# A minibinder at the surface of bacterial cytidine deaminase

A phenylalanine on bacterial cytidine deaminase, the enzyme that converts cytidine to uridine, lies where two helices of a 94-residue minibinder meet their target. All structures here are computed, as is every judgment that a substitution strengthens, weakens or preserves binding; nothing is measured.

Target sequence: MRIDDGTLHTLVEHAHEARKNAYAPYSGFKVGAAVLCEDGKIFVGANVENSSFGLTMCAERVAIHNAISSGEKKIEALAIVAEKIAYPCGACLQVIAEFAEDDLPIIIADEKGEKVAKTKLFELLPKPFRLGGK

Starting binder: GRRERREEAAMRQMARNLRDILMEAGMGSEGDYYEQAAAIKAEAEALLASPRIDAERLASLIDRAMELLKDHPSMHPQGYFLAGNRRELQEIMQ

A model of the two together, with the target as the first chain:
Amino acid sequence: MRIDDGTLHTLVEHAHEARKNAYAPYSGFKVGAAVLCEDGKIFVGANVENSSFGLTMCAERVAIHNAISSGEKKIEALAIVAEKIAYPCGACLQVIAEFAEDDLPIIIADEKGEKVAKTKLFELLPKPFRLGGK
Amino acid sequence: GRRERREEAAMRQMARNLRDILMEAGMGSEGDYYEQAAAIKAEAEALLASPRIDAERLASLIDRAMELLKDHPSMHPQGYFLAGNRRELQEIMQ
């Protein structure tokens, strides 16, 4: 089912609010994310940095983990808001791919809502690692 | 003393962060990114193998990594993280 632009805009609003809770003292780069699940629920996250970078959690990973640990099985759309357009890195794309179809709509906006990028998961990570995907 | 030990520990953590950041950045990259990232990671490992971190060498490596990452929108958070480490390193070196 196609996710309409009104729903994507709503996700951006949730991501924008979540961004306010980011813990980013090391980079100063605050990110918010929101995911839509098949039952219509929205889960959010903001990045939580650690001085040991390997323990840092990106915003979209926090949002996904909130959704999954609350009983959801998949995400249907993802929004990301940051100071400037910020695409997920490869590690975060692999996390996204675990819980989403390849045609997952991803909307990315800057903090003022002036720049927007709309894309699909397969455009950012066309060949994810998938066990059992013979 | 205590200050020097804290500064050494901070520099060692910066070297570990550099290595970890470049490991995460490798997916979906183009050109000679992997070769440059591998070279920087190898030098970070060499710094970590020494009993004392060479601050000048670490600064050079962070600068190289920031330059590598600046044209990759998917790595903006990582680039900013390195910039934060670089500012702290500059204070240690002065």
């Amino acid at each position: 089912m196609r996710i309409d632009d009104g729903t994507l805009h709503t996700l951006v609003e949730h991501a924008h609010e979540a961004r306010k809770n980011a813990y980013a003292p090391y980079s100063g780069f605050k990110v918010g994310a929101a995911v839509l699940c098949e039952d219509g629920k929205i889960f959010v996250g903001a990045n939580v940095e650690n001085s040991s970078f390997g323990l840092t959690m990106c915003a979209e990973r926090v949002a996904i983990h909130n959704a999954i640990s609350s009983g959801e099985k998949k995400i249907e759309a993802l929004a990301i808001v940051a100071e400037k357009i910020a695409y997920p890195c490869g590690a975060c794309l692999q996390v996204i791919a675990e819980f989403a179809e390849d045609d997952l709509p991803i909307i990315i906006a800057d903090e003022k809502g002036e720049k927007v990028a709309k894309t699909k998961l397969f455009e950012l990570l066309p060949k994810p690692f998938r066990l059992g995907g013979k | 003393g205590r200050r020097e030990r804290r500064e050494e520990a901070a520099m060692r953590q910066m070297a570990r962060n550099l290595r970890d950041i470049l490991m995460e950045a490798g997916m979906g990259s183009e050109g000679d990114y992997y070769e440059q990232a591998a070279a920087i990671k190898a030098e970070a490992e060499a710094l970590l193998a020494s009993p004392r971190i060479d601050a000048e060498r670490l600064a050079s490596l962070i600068d190289r990594a920031m330059e590598l990452l600046k044209d990759h929108p998917s790595m903006h958070p990582q680039g900013y993280f390195l910039a934060g480490n670089r500012r702290e390193l500059q204070e240690i070196m002065q």

The phenylalanine is target F53. Binder helix 1 runs past it and its neighbors S51 and S52, while helix 4 also reaches the target loop bearing Y26, S27 and F29. Each trial alters the best design so far, called the reference, and is compared with it.

## 1. E24D

E24D shortens a helix 1 glutamate that rests against target F53 and A91. Under this substitution, predicted affinity does not move appreciably, and the reference stands. D24 trades those contacts for a backbone-to-backbone hydrogen bond with target G90, which may offset the lost packing.

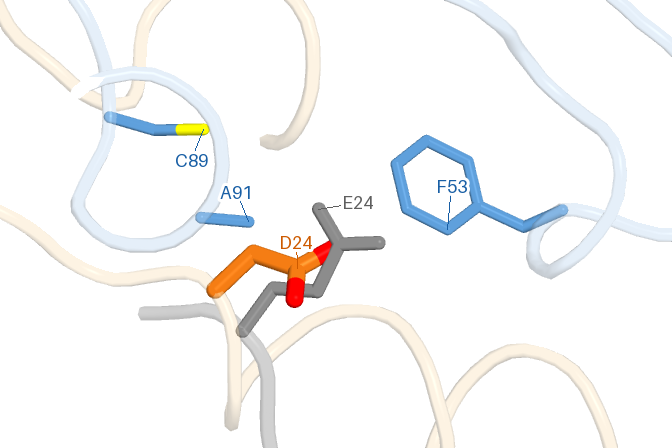
E24D beside target F53, C89 and A91, with the old side chain gray, the new one orange and target residues blue. Throughout, dashed lines are the polar contacts of just the one model drawn; only those that persist from model to model count as bonds in the text.

## 2. Y80W

Binder Y80, in helix 4, lies against target S27 and F29 and hydrogen-bonds to target K84. The Y80W variant is predicted to perform worse than the reference and is dropped. It cannot be placed reliably on the target. The indole lacks tyrosine's hydroxyl and may be too bulky here.

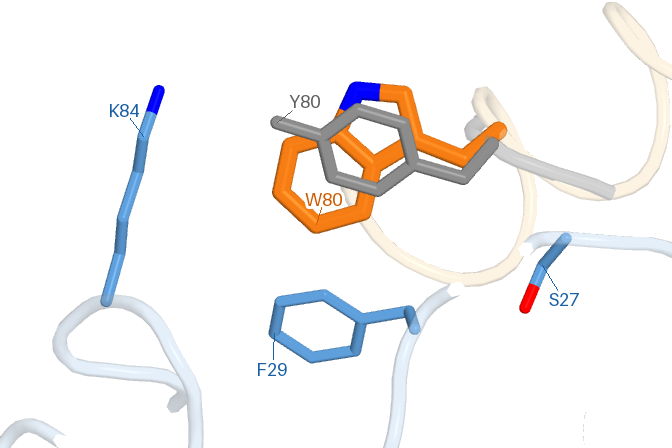
Y80W with target S27, F29 and K84.

## 3. Q13F

Q13F replaces a helix 1 glutamine that touches target S52 and hydrogen-bonds to it. With Q13F in place, the modelled binder underperforms the reference, so glutamine stays. No dependable bound arrangement emerges. A phenyl ring cannot reproduce the amide's hydrogen bond, which plausibly explains the loss.

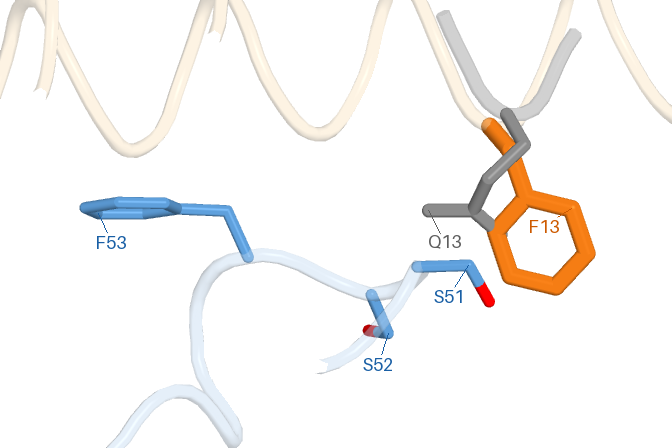
Q13F with target S51, S52 and F53.

## 4. G84T

G84T adds a side chain to helix 4 where glycine only grazes target Y26. As far as predicted binding goes, the substitution is beneficial, and the variant becomes the reference. T84 hydrogen-bonds to the backbone of Y26. Its hydroxyl seems to supply a polar partner that glycine could not offer.

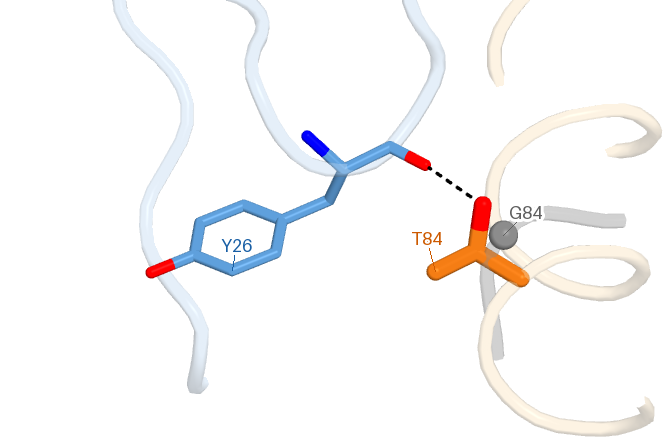
G84T with target Y26.

## 5. T84I

T84I exchanges that threonine, bonded to the target Y26 backbone, for another β-branched residue. Relative to the reference, the variant is expected to bind worse, and T84 is kept. I84 leans on target Y26 and S27 but has no hydroxyl. Nonpolar contact apparently does not repay the lost hydrogen bond.

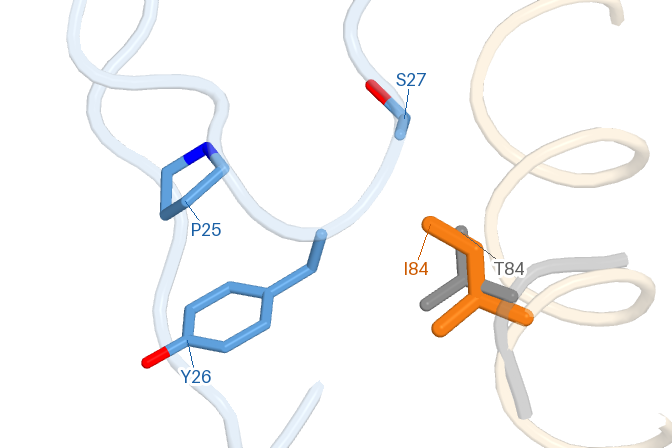
T84I with target P25, Y26 and S27.

## 6. F81L

In the reference, F81 of helix 4 nestles among target Y26, S51 and F53. The F81L variant, modelled with the target, is seemingly a far weaker binder and is discarded. Its position on the target is uncertain. Leucine remains hydrophobic, so the ring's size and flat face probably matter.

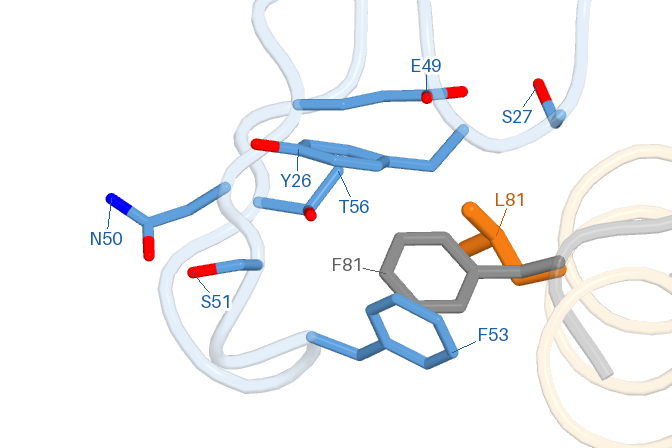
F81L with target residues including Y26, S51 and F53.

## 7. S74D

S74D puts a charge on a binder loop residue that sits against target Y87 and C89. Under S74D, computed affinity moves downward, and serine is retained. D74 merely brushes target Y87, P88 and C89, and binder Y80 loses its hydrogen bond to target K84. The larger, strongly hydrated carboxylate may displace the loop and disturb the adjoining helix.

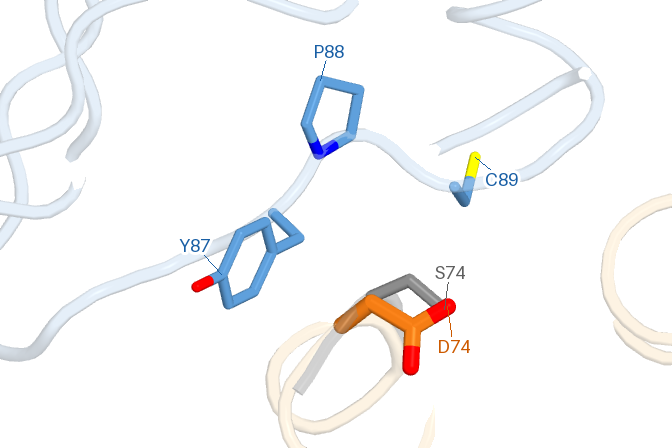
S74D with target Y87, P88 and C89.

## 8. E24W

E24W places an indole where the helix 1 glutamate meets target F53 and A91. Against the target, the variant is predicted to perform on par with the reference, which is unchanged. W24 keeps both contacts and adds target C89. Since aspartate is also neutral, this position appears tolerant of both size and charge.

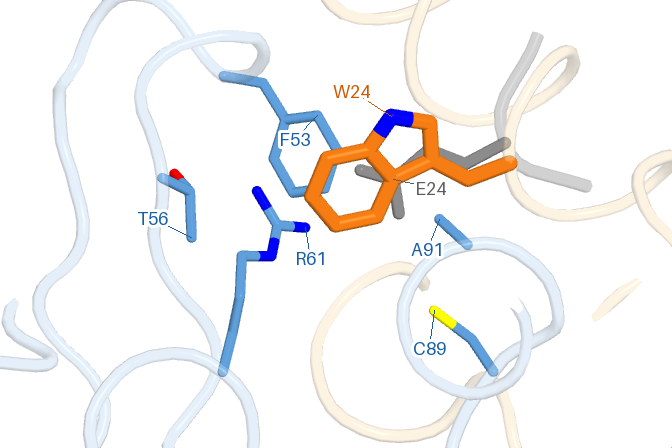
E24W with target F53, T56, R61, C89 and A91.

## 9. N17L

Binder N17, in helix 1, hydrogen-bonds to the backbone of target S51 and F53 and also presses against F53. With N17L in place, the binder is predicted to fall far short of the reference, so asparagine stays. The complex has no well-defined geometry. Leucine is similar in size but nonpolar, suggesting that the amide's bonds help to anchor the helix.

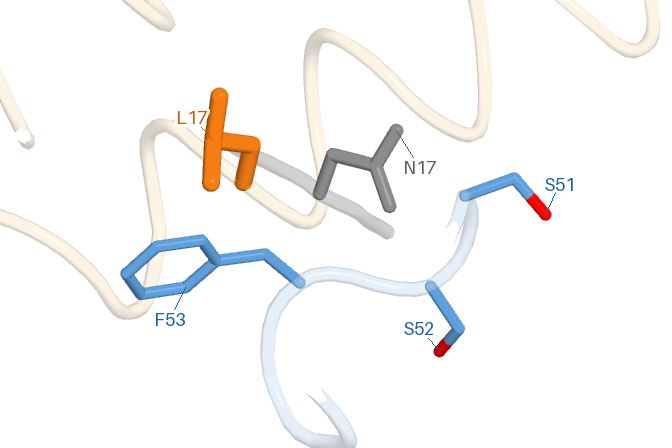
N17L with target S51, S52 and F53.

## 10. E91K

E91K reverses the charge of a helix 4 residue that has no lasting contact with the target. For computed binding, the substitution is neutral, and it is not carried forward. K91 likewise finds no steady partner, presumably lying too far away for its charge to matter.

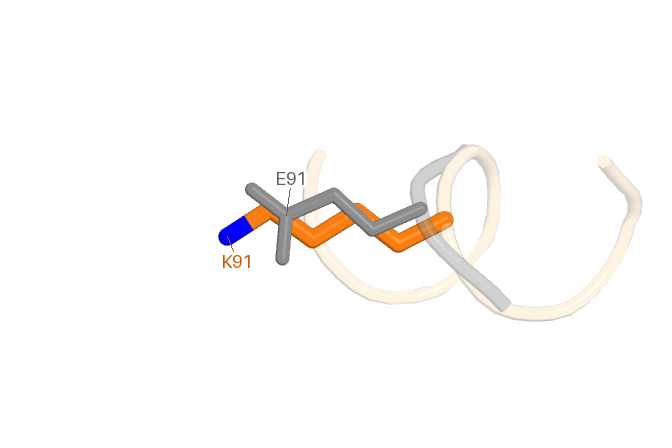
E91K, with no target residue near enough to be drawn.

## 11. F81V

F81V puts a small, branched side chain in place of the binder ring that contacts target Y26, S51 and F53. Relative to the reference, it is expected to bind far worse, and F81 remains. No trustworthy placement is found. Valine probably cannot span the space between the target rings, and it is also less suited to a helix.

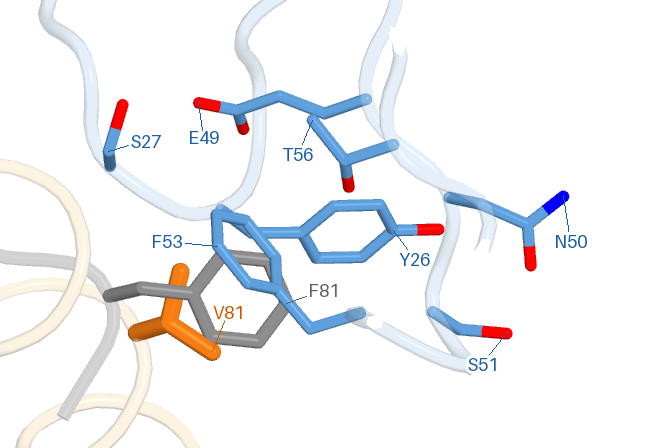
F81V with target residues including Y26, S51 and F53.

## 12. Y80N

Y80N removes the binder tyrosine that touches target S27 and F29 and bonds to target K84. Modelled in the complex, the variant is seemingly a stronger binder, and it becomes the reference. N80 gives up F29 and K84 but stays against S27 and hydrogen-bonds to its backbone. A short amide paired with the main chain may be worth more than a ring bonded to a flexible lysine.

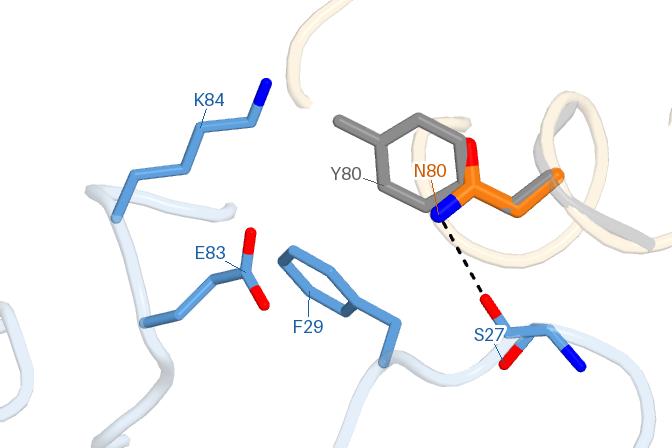
Y80N with target S27, F29, E83 and K84.

## 13. F81L

F81L is now made next to binder N80, with the original ring still contacting target Y26, S51 and F53. Under F81L, predicted affinity moves sharply downward, and the reference holds. The bound arrangement is again unresolved. The preference for phenylalanine evidently persists whether tyrosine or asparagine precedes it.

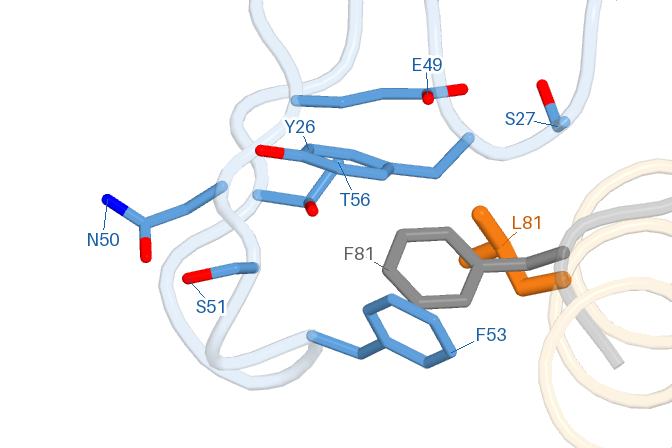
F81L amid target residues including Y26, S51 and F53.

## 14. N80H

N80H substitutes an imidazole for the binder amide that touches target S27 and bonds to its backbone. The variant performs worse than the reference in the prediction, so N80 is kept. H80 still lies against S27, but the hydrogen bond is gone. Although histidine can form such bonds, its ring probably presents its nitrogens at an unsuitable distance or angle.

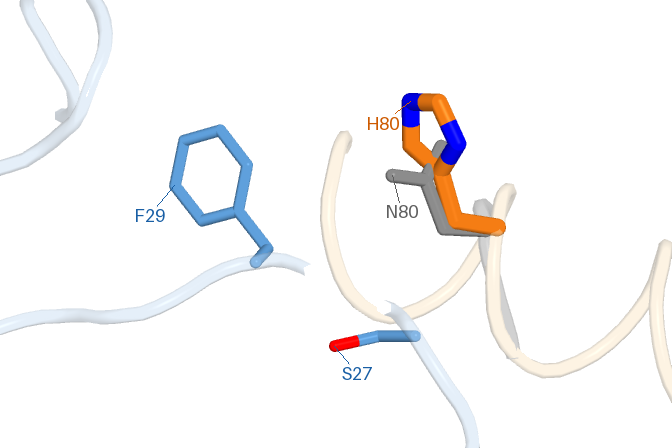
N80H with target S27 and F29.

## 15. D20N

D20N neutralizes a helix 1 aspartate in glancing contact with target F53 and G54. As far as modelled binding goes, it is detrimental, and aspartate stays. N20 touches the same residues just as lightly, so the contacts do not explain the result.

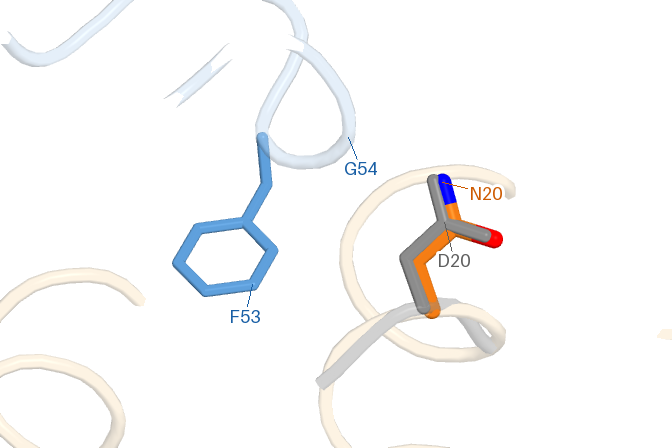
D20N with target F53 and G54.

## 16. H76Y

H76Y enlarges a helix 4 ring that rests on target F29 and K84. With H76Y in place, the binder is predicted to outperform the reference and replaces it. Y76 has the same partners, so no new contact accounts for the gain. Its larger ring may cover the phenyl group and the lysine's aliphatic stem more fully.

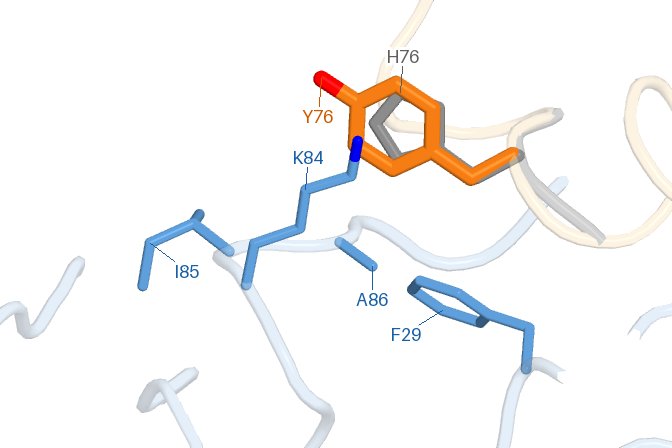
H76Y with target F29, K84, I85 and A86.

## 17. P77M

P77M replaces a helix 4 proline that contacts target F29. Relative to the reference, the variant is expected to bind better, and it is adopted. M77 keeps F29 and extends to target E49, F53 and T56. The long, flexible side chain likely fills space that proline cannot reach.

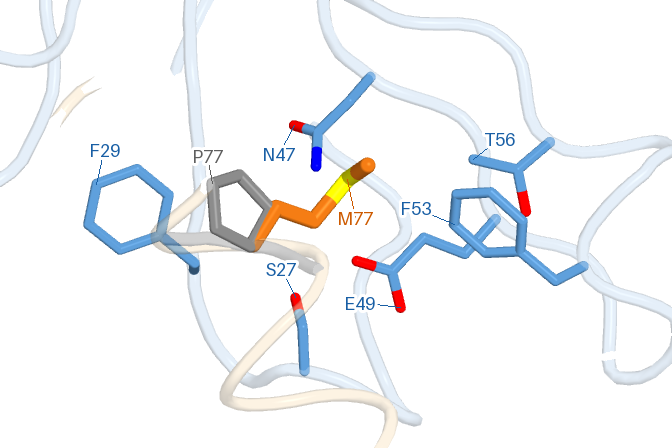
P77M with target residues including F29, E49, F53 and T56.

## The resulting design

The best design overall carries H76Y/P77M/Y80N/G84T, all in helix 4. It is predicted to bind far better than the starting binder, and its interface is modelled with confidence.

Final binder: GRRERREEAAMRQMARNLRDILMEAGMGSEGDYYEQAAAIKAEAEALLASPRIDAERLASLIDRAMELLKDHPSMYMQGNFLATNRRELQEIMQ

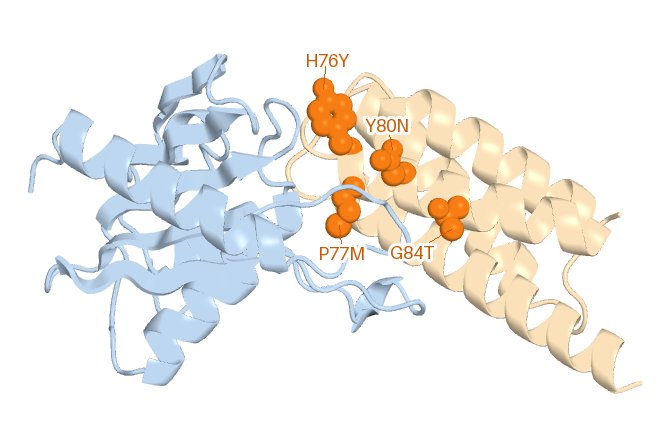
The whole final complex, with the target pale blue, the binder pale orange and the side chains that differ from the start as orange spheres.

## What the target asks of a binder

The predictions favor a binder that packs closely around the target's aromatic residues. Binder position 81 calls for phenylalanine against target Y26 and F53, with leucine and valine both very costly. Methionine at 77 links target F29 to F53, and tyrosine at 76 covers target F29, K84 and, in the final model, A86. Binder I21 and Q78 also meet F53, while binder M27 contacts target G90 and A91 and binder P73 contacts target Y87, but these positions are untested.

The predictions equally favor short polar side chains that hydrogen-bond to the target backbone: asparagine at binder position 17 for S51 and F53, asparagine at 80 for S27, and threonine at 84 for Y26. Glutamine at 13 provides a similar partner for target S52. Hydrophobic or ring-bearing replacements that forfeit these bonds are best avoided, as are aspartate in place of binder S74 and, for unclear reasons, asparagine in place of binder D20. Binder positions 24 and 91 tolerate the substitutions tried but gain no predicted affinity from them.